# Nanobody replacements against a BON domain-containing protein

The target is a BON domain-containing protein from Anaerolineae.

Target sequence: MINKTTDLQIMAQRAILDDPRTREHGIEVLNKNGIITMKGNVPSSEVKETAESILRDISEVEAVINELHVELSQEDQGNR

Starting nanobody, numbered sequentially rather than by an antibody scheme: EVQLVESGGGLVQAGGSLRLSCVASGIDIEDEILAWYRQPPGNERDWVATIYEDNTFYADSVKGRFTVSRDNAKNTLYLQMNSLEPEDTATYYCWDWYEDIWGQGTLVTVSS

Predicted starting complex, target first:
Amino acid sequence: MINKTTDLQIMAQRAILDDPRTREHGIEVLNKNGIITMKGNVPSSEVKETAESILRDISEVEAVINELHVELSQEDQGNR
Amino acid sequence: EVQLVESGGGLVQAGGSLRLSCVASGIDIEDEILAWYRQPPGNERDWVATIYEDNTFYADSVKGRFTVSRDNAKNTLYLQMNSLEPEDTATYYCWDWYEDIWGQGTLVTVSS
């Protein structure tokens, strides 16, 4: 059902945007048949793992493929 | 073009084992997100298992009984099915996430 696939896509993106630890990093979420990918760059492994946990908690999600990359952030460079 | 071709289905007694194959052409499976789905007679297509790189994911109903794997040299995805139950009776499909392409399916019938 195309509406159910679209609804899960919207739910997943909204879940990422509703959490202040994940919403500001441009995490791109795409759902196909209950298998969700996340793409983008995040400042830490904690943000990467948090995003995955958020999506895994959605009952309609079958699998989460975490393609987020951890890159050095402004926070890591703050001593300059 | 891109094709996925399943094989290995058949009739098997409950408690038995069967290995399904999905041969891909037109893509290299090494970097793909690949999955097995199944469609029981008269029902919707249900997710079974997914493999991406070294990570595997399984539906609760098949955990501990089914193993998804791949052989990159043969460009082939596998599903090893053990301890089969009549409820596993379905047409099994392989699917590629990126290309959004399905195979034709292979029928598995588990008799009691």

All structures and binding effects described here are computed, not measured in a laboratory.

## Side chains of the three CDRs

The first variant, Y52S with F57R, has much lower predicted affinity than the starting design, which serves as the template. In the binder's CDR2, Y52 rests against target I65 and hydrogen-bonds to E67, while F57 covers target A63 and I65. The variant cannot be placed reliably, perhaps because small serine and charged arginine are poor substitutes for rings on a nonpolar patch.

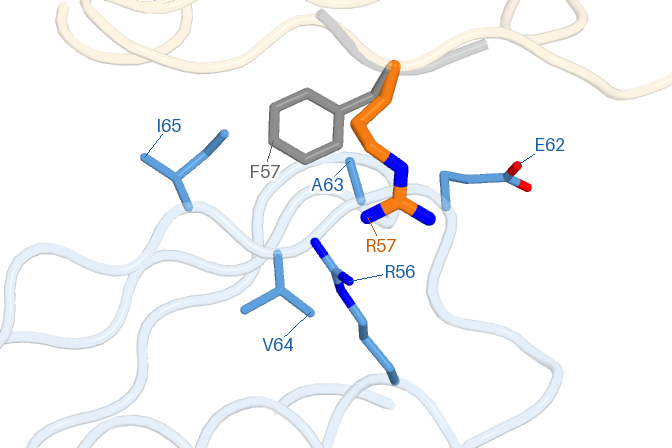
F57R near target A63, V64 and I65, with the old side chain gray, the new one orange and target residues blue. In every panel, a dashed line is a polar contact in that particular model; the description keeps to bonds found in a majority of the models.

W97S with Y98V is strongly disfavored by the calculation. In CDR3, W97 lies against target L30, K32, I35 and T37, and the backbones of both replaced residues hydrogen-bond to K32. No dependable complex emerges, plausibly because serine leaves most of that surface uncovered.

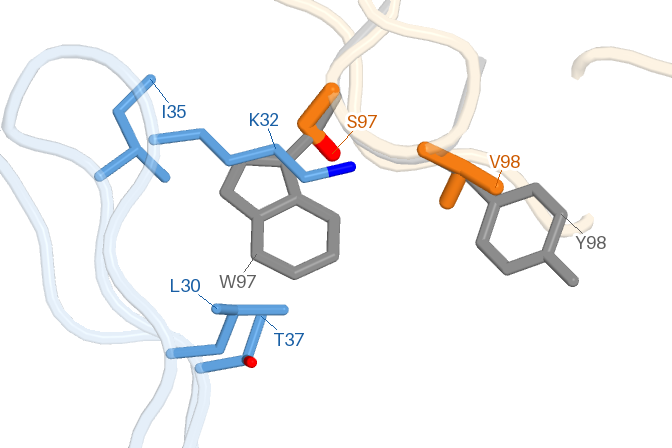
W97S and Y98V overlaid on the template's pose, with target L30, K32, I35 and T37.

Combining A35P with F57L is predicted to impair binding severely. Binder A35, in CDR1, only grazes target I35, so proline may act by disturbing the nanobody's own backbone. Leucine also removes the flat ring over target A63 and I65. The variant's position is too uncertain to distinguish these explanations.

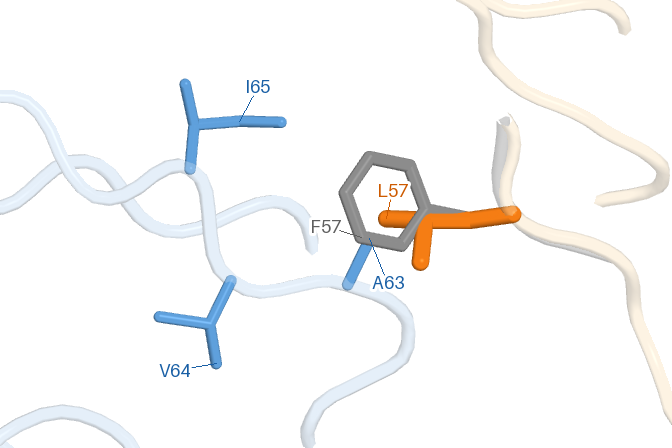
F57L overlaid on the template's pose, with target A63, V64 and I65.

With I33T and Y98I, the modelled interaction gets much weaker, and no clear binding mode remains. Threonine makes the CDR1 contact with target I65 smaller and more polar. Binder Y98 bonds to target K32 through its backbone, which isoleucine could also do, though a branched side chain might reshape the loop.

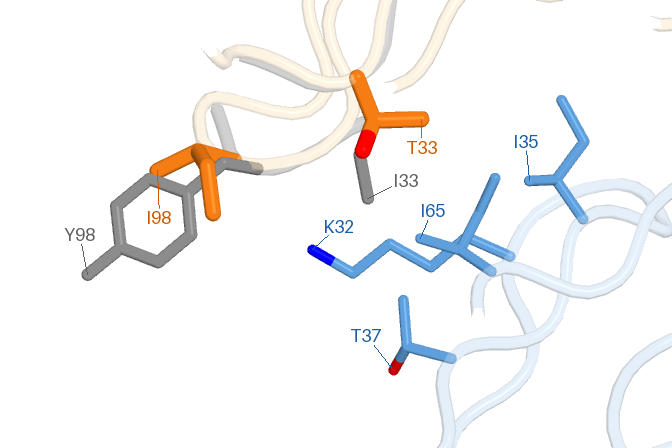
I33T and Y98I overlaid on the template's pose, near target K32 and I65.

Predicted affinity is far lower for I33F with W97P, and the placement is unreliable. Proline lacks both the ring that spans target L30, K32, I35 and T37 and a backbone NH for hydrogen bonding. Phenylalanine may additionally crowd target I65.

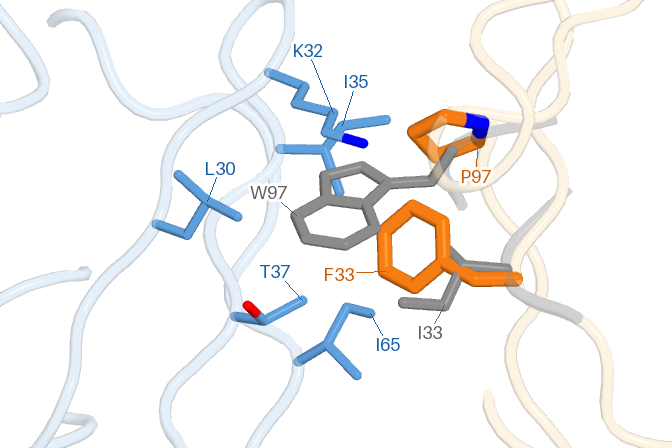
W97P and I33F overlaid on the template's pose, with target L30, K32, I35, T37 and I65.

## The target strands from L30 to T37

Y52K with W97Y is predicted to improve binding, and this variant becomes the template. Binder K52 keeps the contact with target I65 and turns the hydrogen bond to E67 into a salt bridge. Binder Y97 covers the same residues as tryptophan, while adding hydrogen bonds to the target backbone at L30 and T37 and to the T37 side chain. Framework W47 also gains contact with target I35 and A63. Charge pairing and the tyrosine hydroxyl could both contribute, but their effects are not separated.

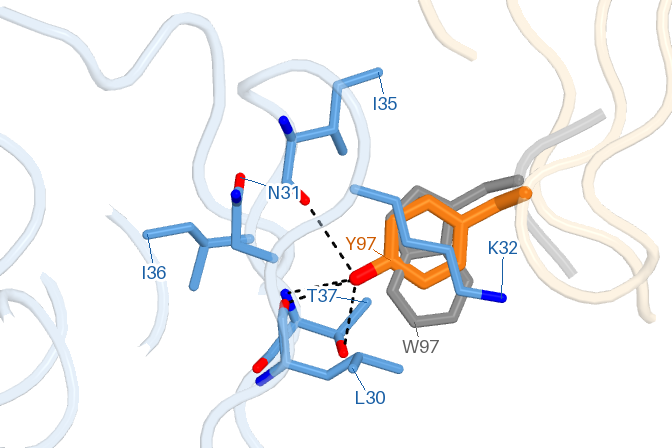
W97Y among target L30, K32, I35 and T37.

The calculation heavily disfavors F57P with Y97E and finds no convincing arrangement. Glutamate would put a charge beside nonpolar target L30 and I35, in place of an aromatic ring. Proline removes the ring over target A63 and may also strain CDR2.

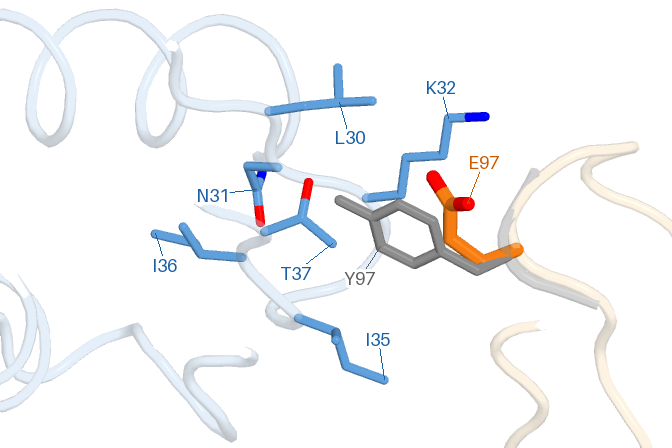
Y97E overlaid on the template's pose, near target L30, K32, I35 and T37.

D28T with Y97P makes the modelled interaction far weaker, leaving its geometry unresolved. Binder D28, in CDR1, has no persistent target contact. Losing the packing and hydrogen bonds of Y97 is therefore the likelier cause, although an indirect effect of threonine remains possible.

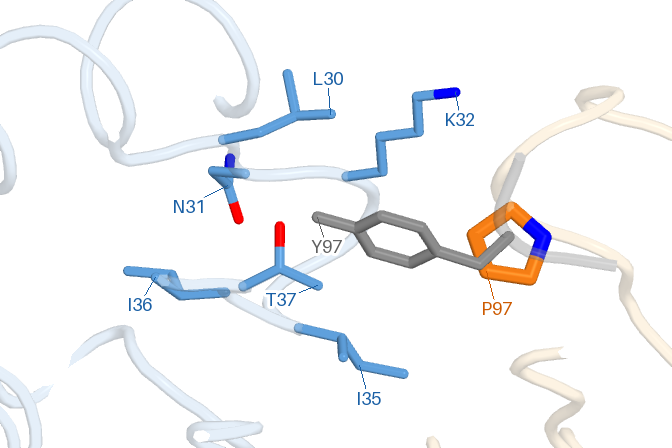
Y97P overlaid on the template's pose, beside target L30, K32, I35 and T37.

## The patch around target I65

For I33T with F57W, predicted affinity is much lower. Binder T33 still touches target I65, and W57 retains target A63 and I65 while adding a hydrogen bond to the V64 backbone. These contacts do not explain the result. Both variants containing I33T fare badly, which suggests a preference for isoleucine without isolating it.

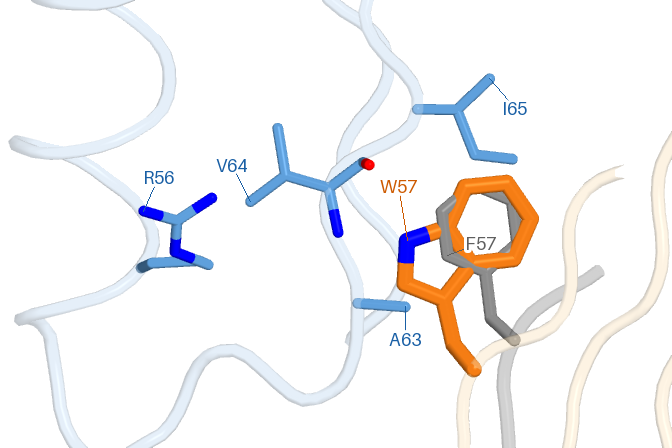
F57W beside target R56, A63, V64 and I65.

T50V with K52R is favored by the calculation, and both CDR2 replacements enter the template. Valine trades threonine's hydroxyl for a methyl group and touches target I65 as well as I35, a reasonable match for two nonpolar side chains. Arginine preserves lysine's contact with target I65 and its salt bridge to E67, possibly with better geometry. Binder F57 loses its contact with target I65, so the packing is partly redistributed. Neither replacement can be credited alone.

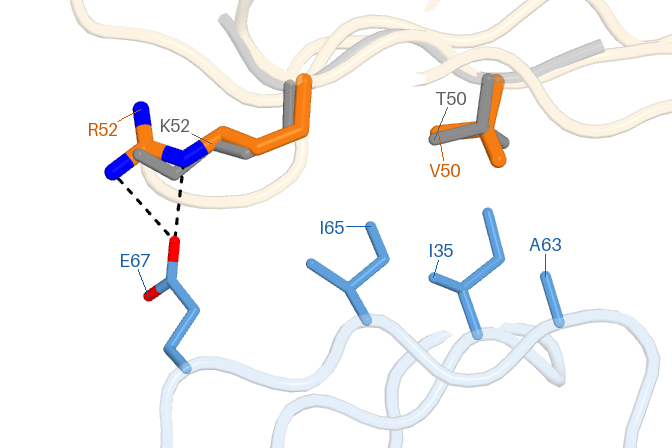
K52R and T50V with target I35, A63, I65 and E67.

## The loops facing target K32 and E67

Y97W with D100Y is predicted to impair binding greatly, and no trustworthy complex results. Restoring tryptophan removes the hydroxyl that probably supports the extra bonds to target L30 and T37. However, the starting design accommodates tryptophan, so the other CDR3 replacement may matter too. Binder D100 only brushes target K32 and N33, but its negative charge could complement that lysine.

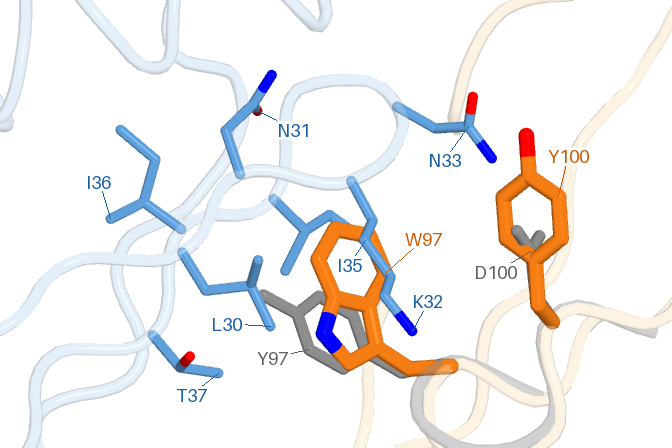
Y97W and D100Y overlaid on the template's pose, near target L30, K32, N33 and T37.

The modelled interaction becomes much weaker with F57Y and Y97T, and the nanobody's position is uncertain. Threonine has a hydroxyl, but is probably too short to reach tyrosine's partners or cover target L30 and I35. F57Y meanwhile adds a polar group near target A63.

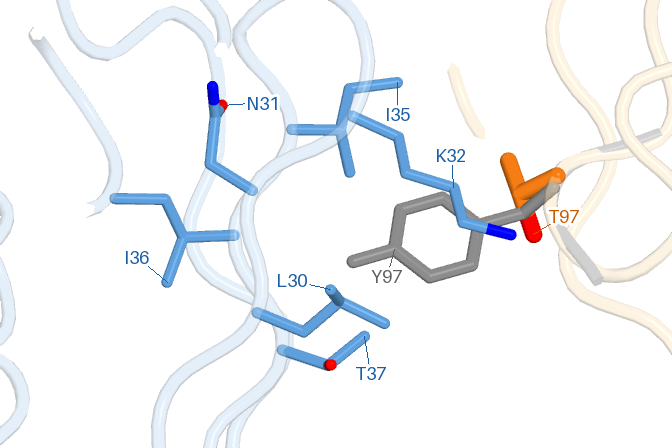
Y97T overlaid on the template's pose, with target L30, K32, I35 and T37.

R52E with Y98N lowers predicted affinity. Binder E52 still touches target I65, but now faces E67 with a like charge, probably causing repulsion. In this template, binder Y98 hydrogen-bonds to target E67 as well as K32, whereas asparagine merely skims K32. Neighboring Y97 also loses its bonds to the target backbone at I35 and T37, suggesting that the disturbance spreads along CDR3.

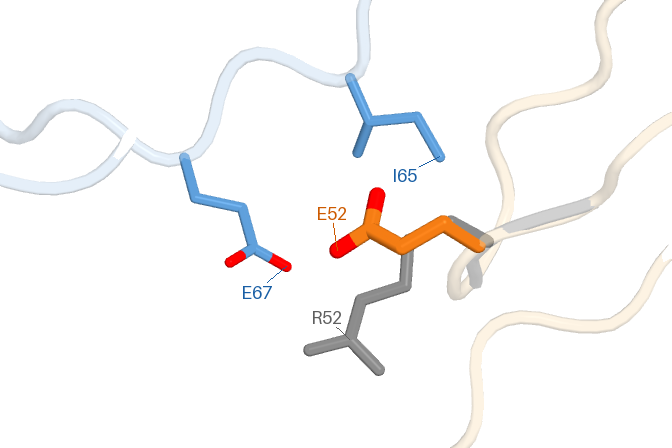
R52E next to target I65 and E67.

R52F with Y98M is strongly disfavored by the calculation. Phenylalanine lies against target I65 and E67 but cannot form a salt bridge. Methionine makes only marginal contact with target K32 and E67, without tyrosine's hydrogen bonds. These losses plausibly account for the direction, though not for a larger drop than in the variant with the charge reversal.

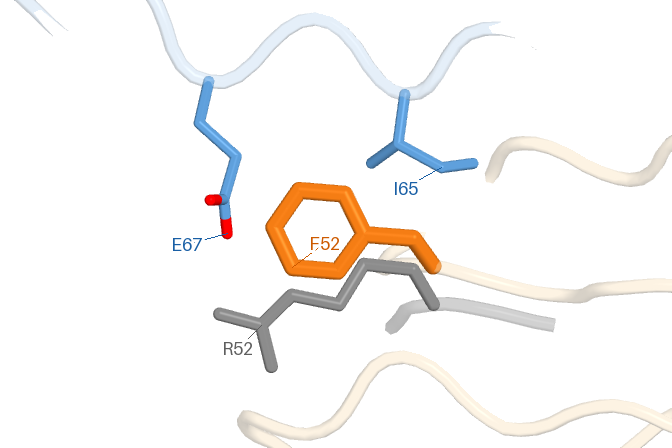
R52F beside target I65 and E67.

With R52V and Y97H, predicted affinity is far lower and no binding mode is well supported. Valine cannot pair with the charge of target E67. Histidine is aromatic, but shorter and more polar than tyrosine, so it may fail to span the surface between target L30 and T37.

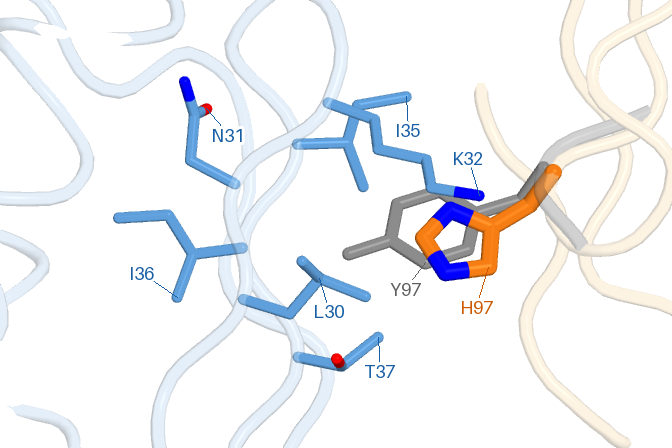
Y97H overlaid on the template's pose, near target L30, K32, I35 and T37.

## CDR1 and CDR3 contacts

I33L with Y97T is predicted to impair binding sharply, and the nanobody adopts a different pose. Binder L33 meets target R14 and L17 instead of I65, while the T97 backbone bonds to target R14. The move suggests that the original site no longer holds this variant well.

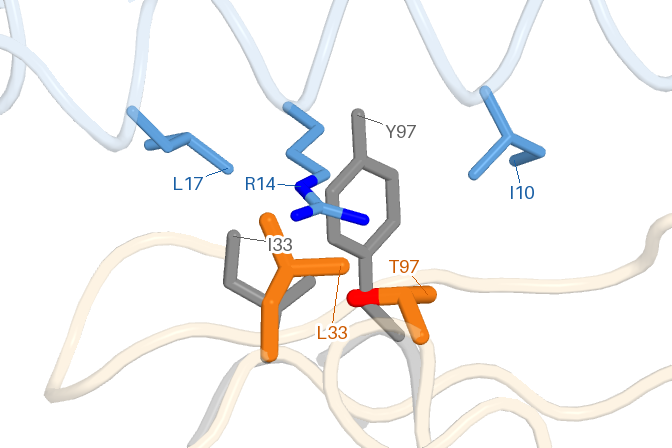
Y97T and I33L with target I10, R14 and L17, the template overlaid on the variant's pose.

Y97L with Y98M gives a much weaker modelled interaction, with no reliable placement. Both new side chains are hydrophobic, but neither has a ring or a hydroxyl. Nonpolar bulk alone seems unable to replace the tyrosines' interactions with target L30, T37 and E67.

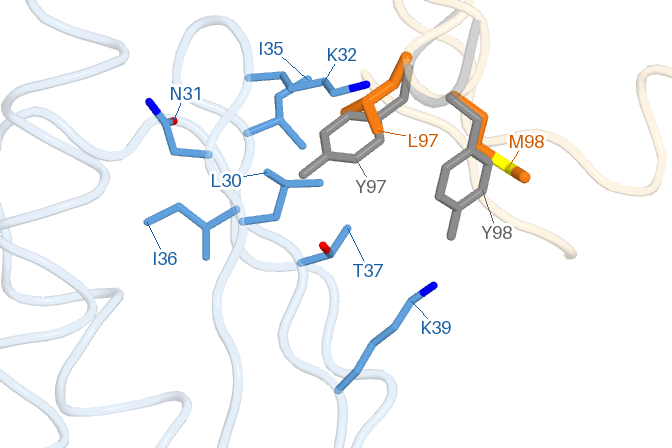
Y97L and Y98M overlaid on the template's pose, near target L30, K32, I35, T37 and K39.

## The interface as a whole

The best design carries T50V, Y52R and W97Y. Its predicted affinity is much higher than that of the starting nanobody, and its interface is modelled with moderate confidence.

Final sequence: EVQLVESGGGLVQAGGSLRLSCVASGIDIEDEILAWYRQPPGNERDWVAVIREDNTFYADSVKGRFTVSRDNAKNTLYLQMNSLEPEDTATYYCWDYYEDIWGQGTLVTVSS

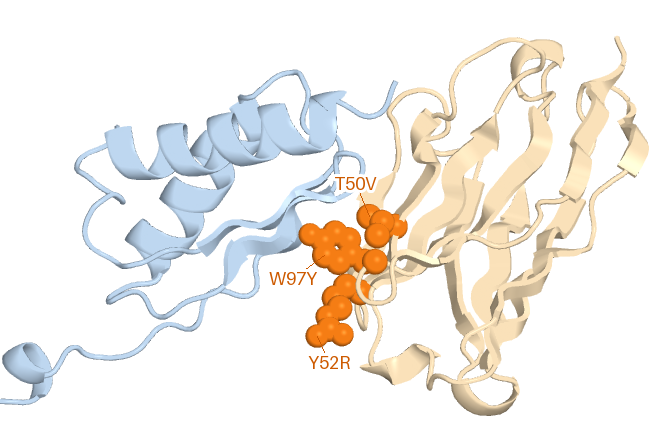
The final complex, with the target pale blue, the binder pale orange and side chains that differ from the start as orange spheres.

The predictions favor tyrosine at binder position 97, where it combines packing against target L30, K32, I35 and T37 with hydrogen bonds to the strand backbones. At position 52, they favor a long, positive side chain that touches target I65 and pairs with E67. Binder I33, V50 and F57 provide nonpolar cover for target I35, A63 and I65, while Y98 links target K32 and E67. Binder Y37, W47 and W95 also make contacts, but are never varied.

Because every variant has paired replacements, preferences at single positions remain inferences. With that caution, the calculations argue against small, charged or aliphatic residues at 97, losing the positive charge at 52, replacing Y98, altering I33 or F57, and introducing proline at the interface.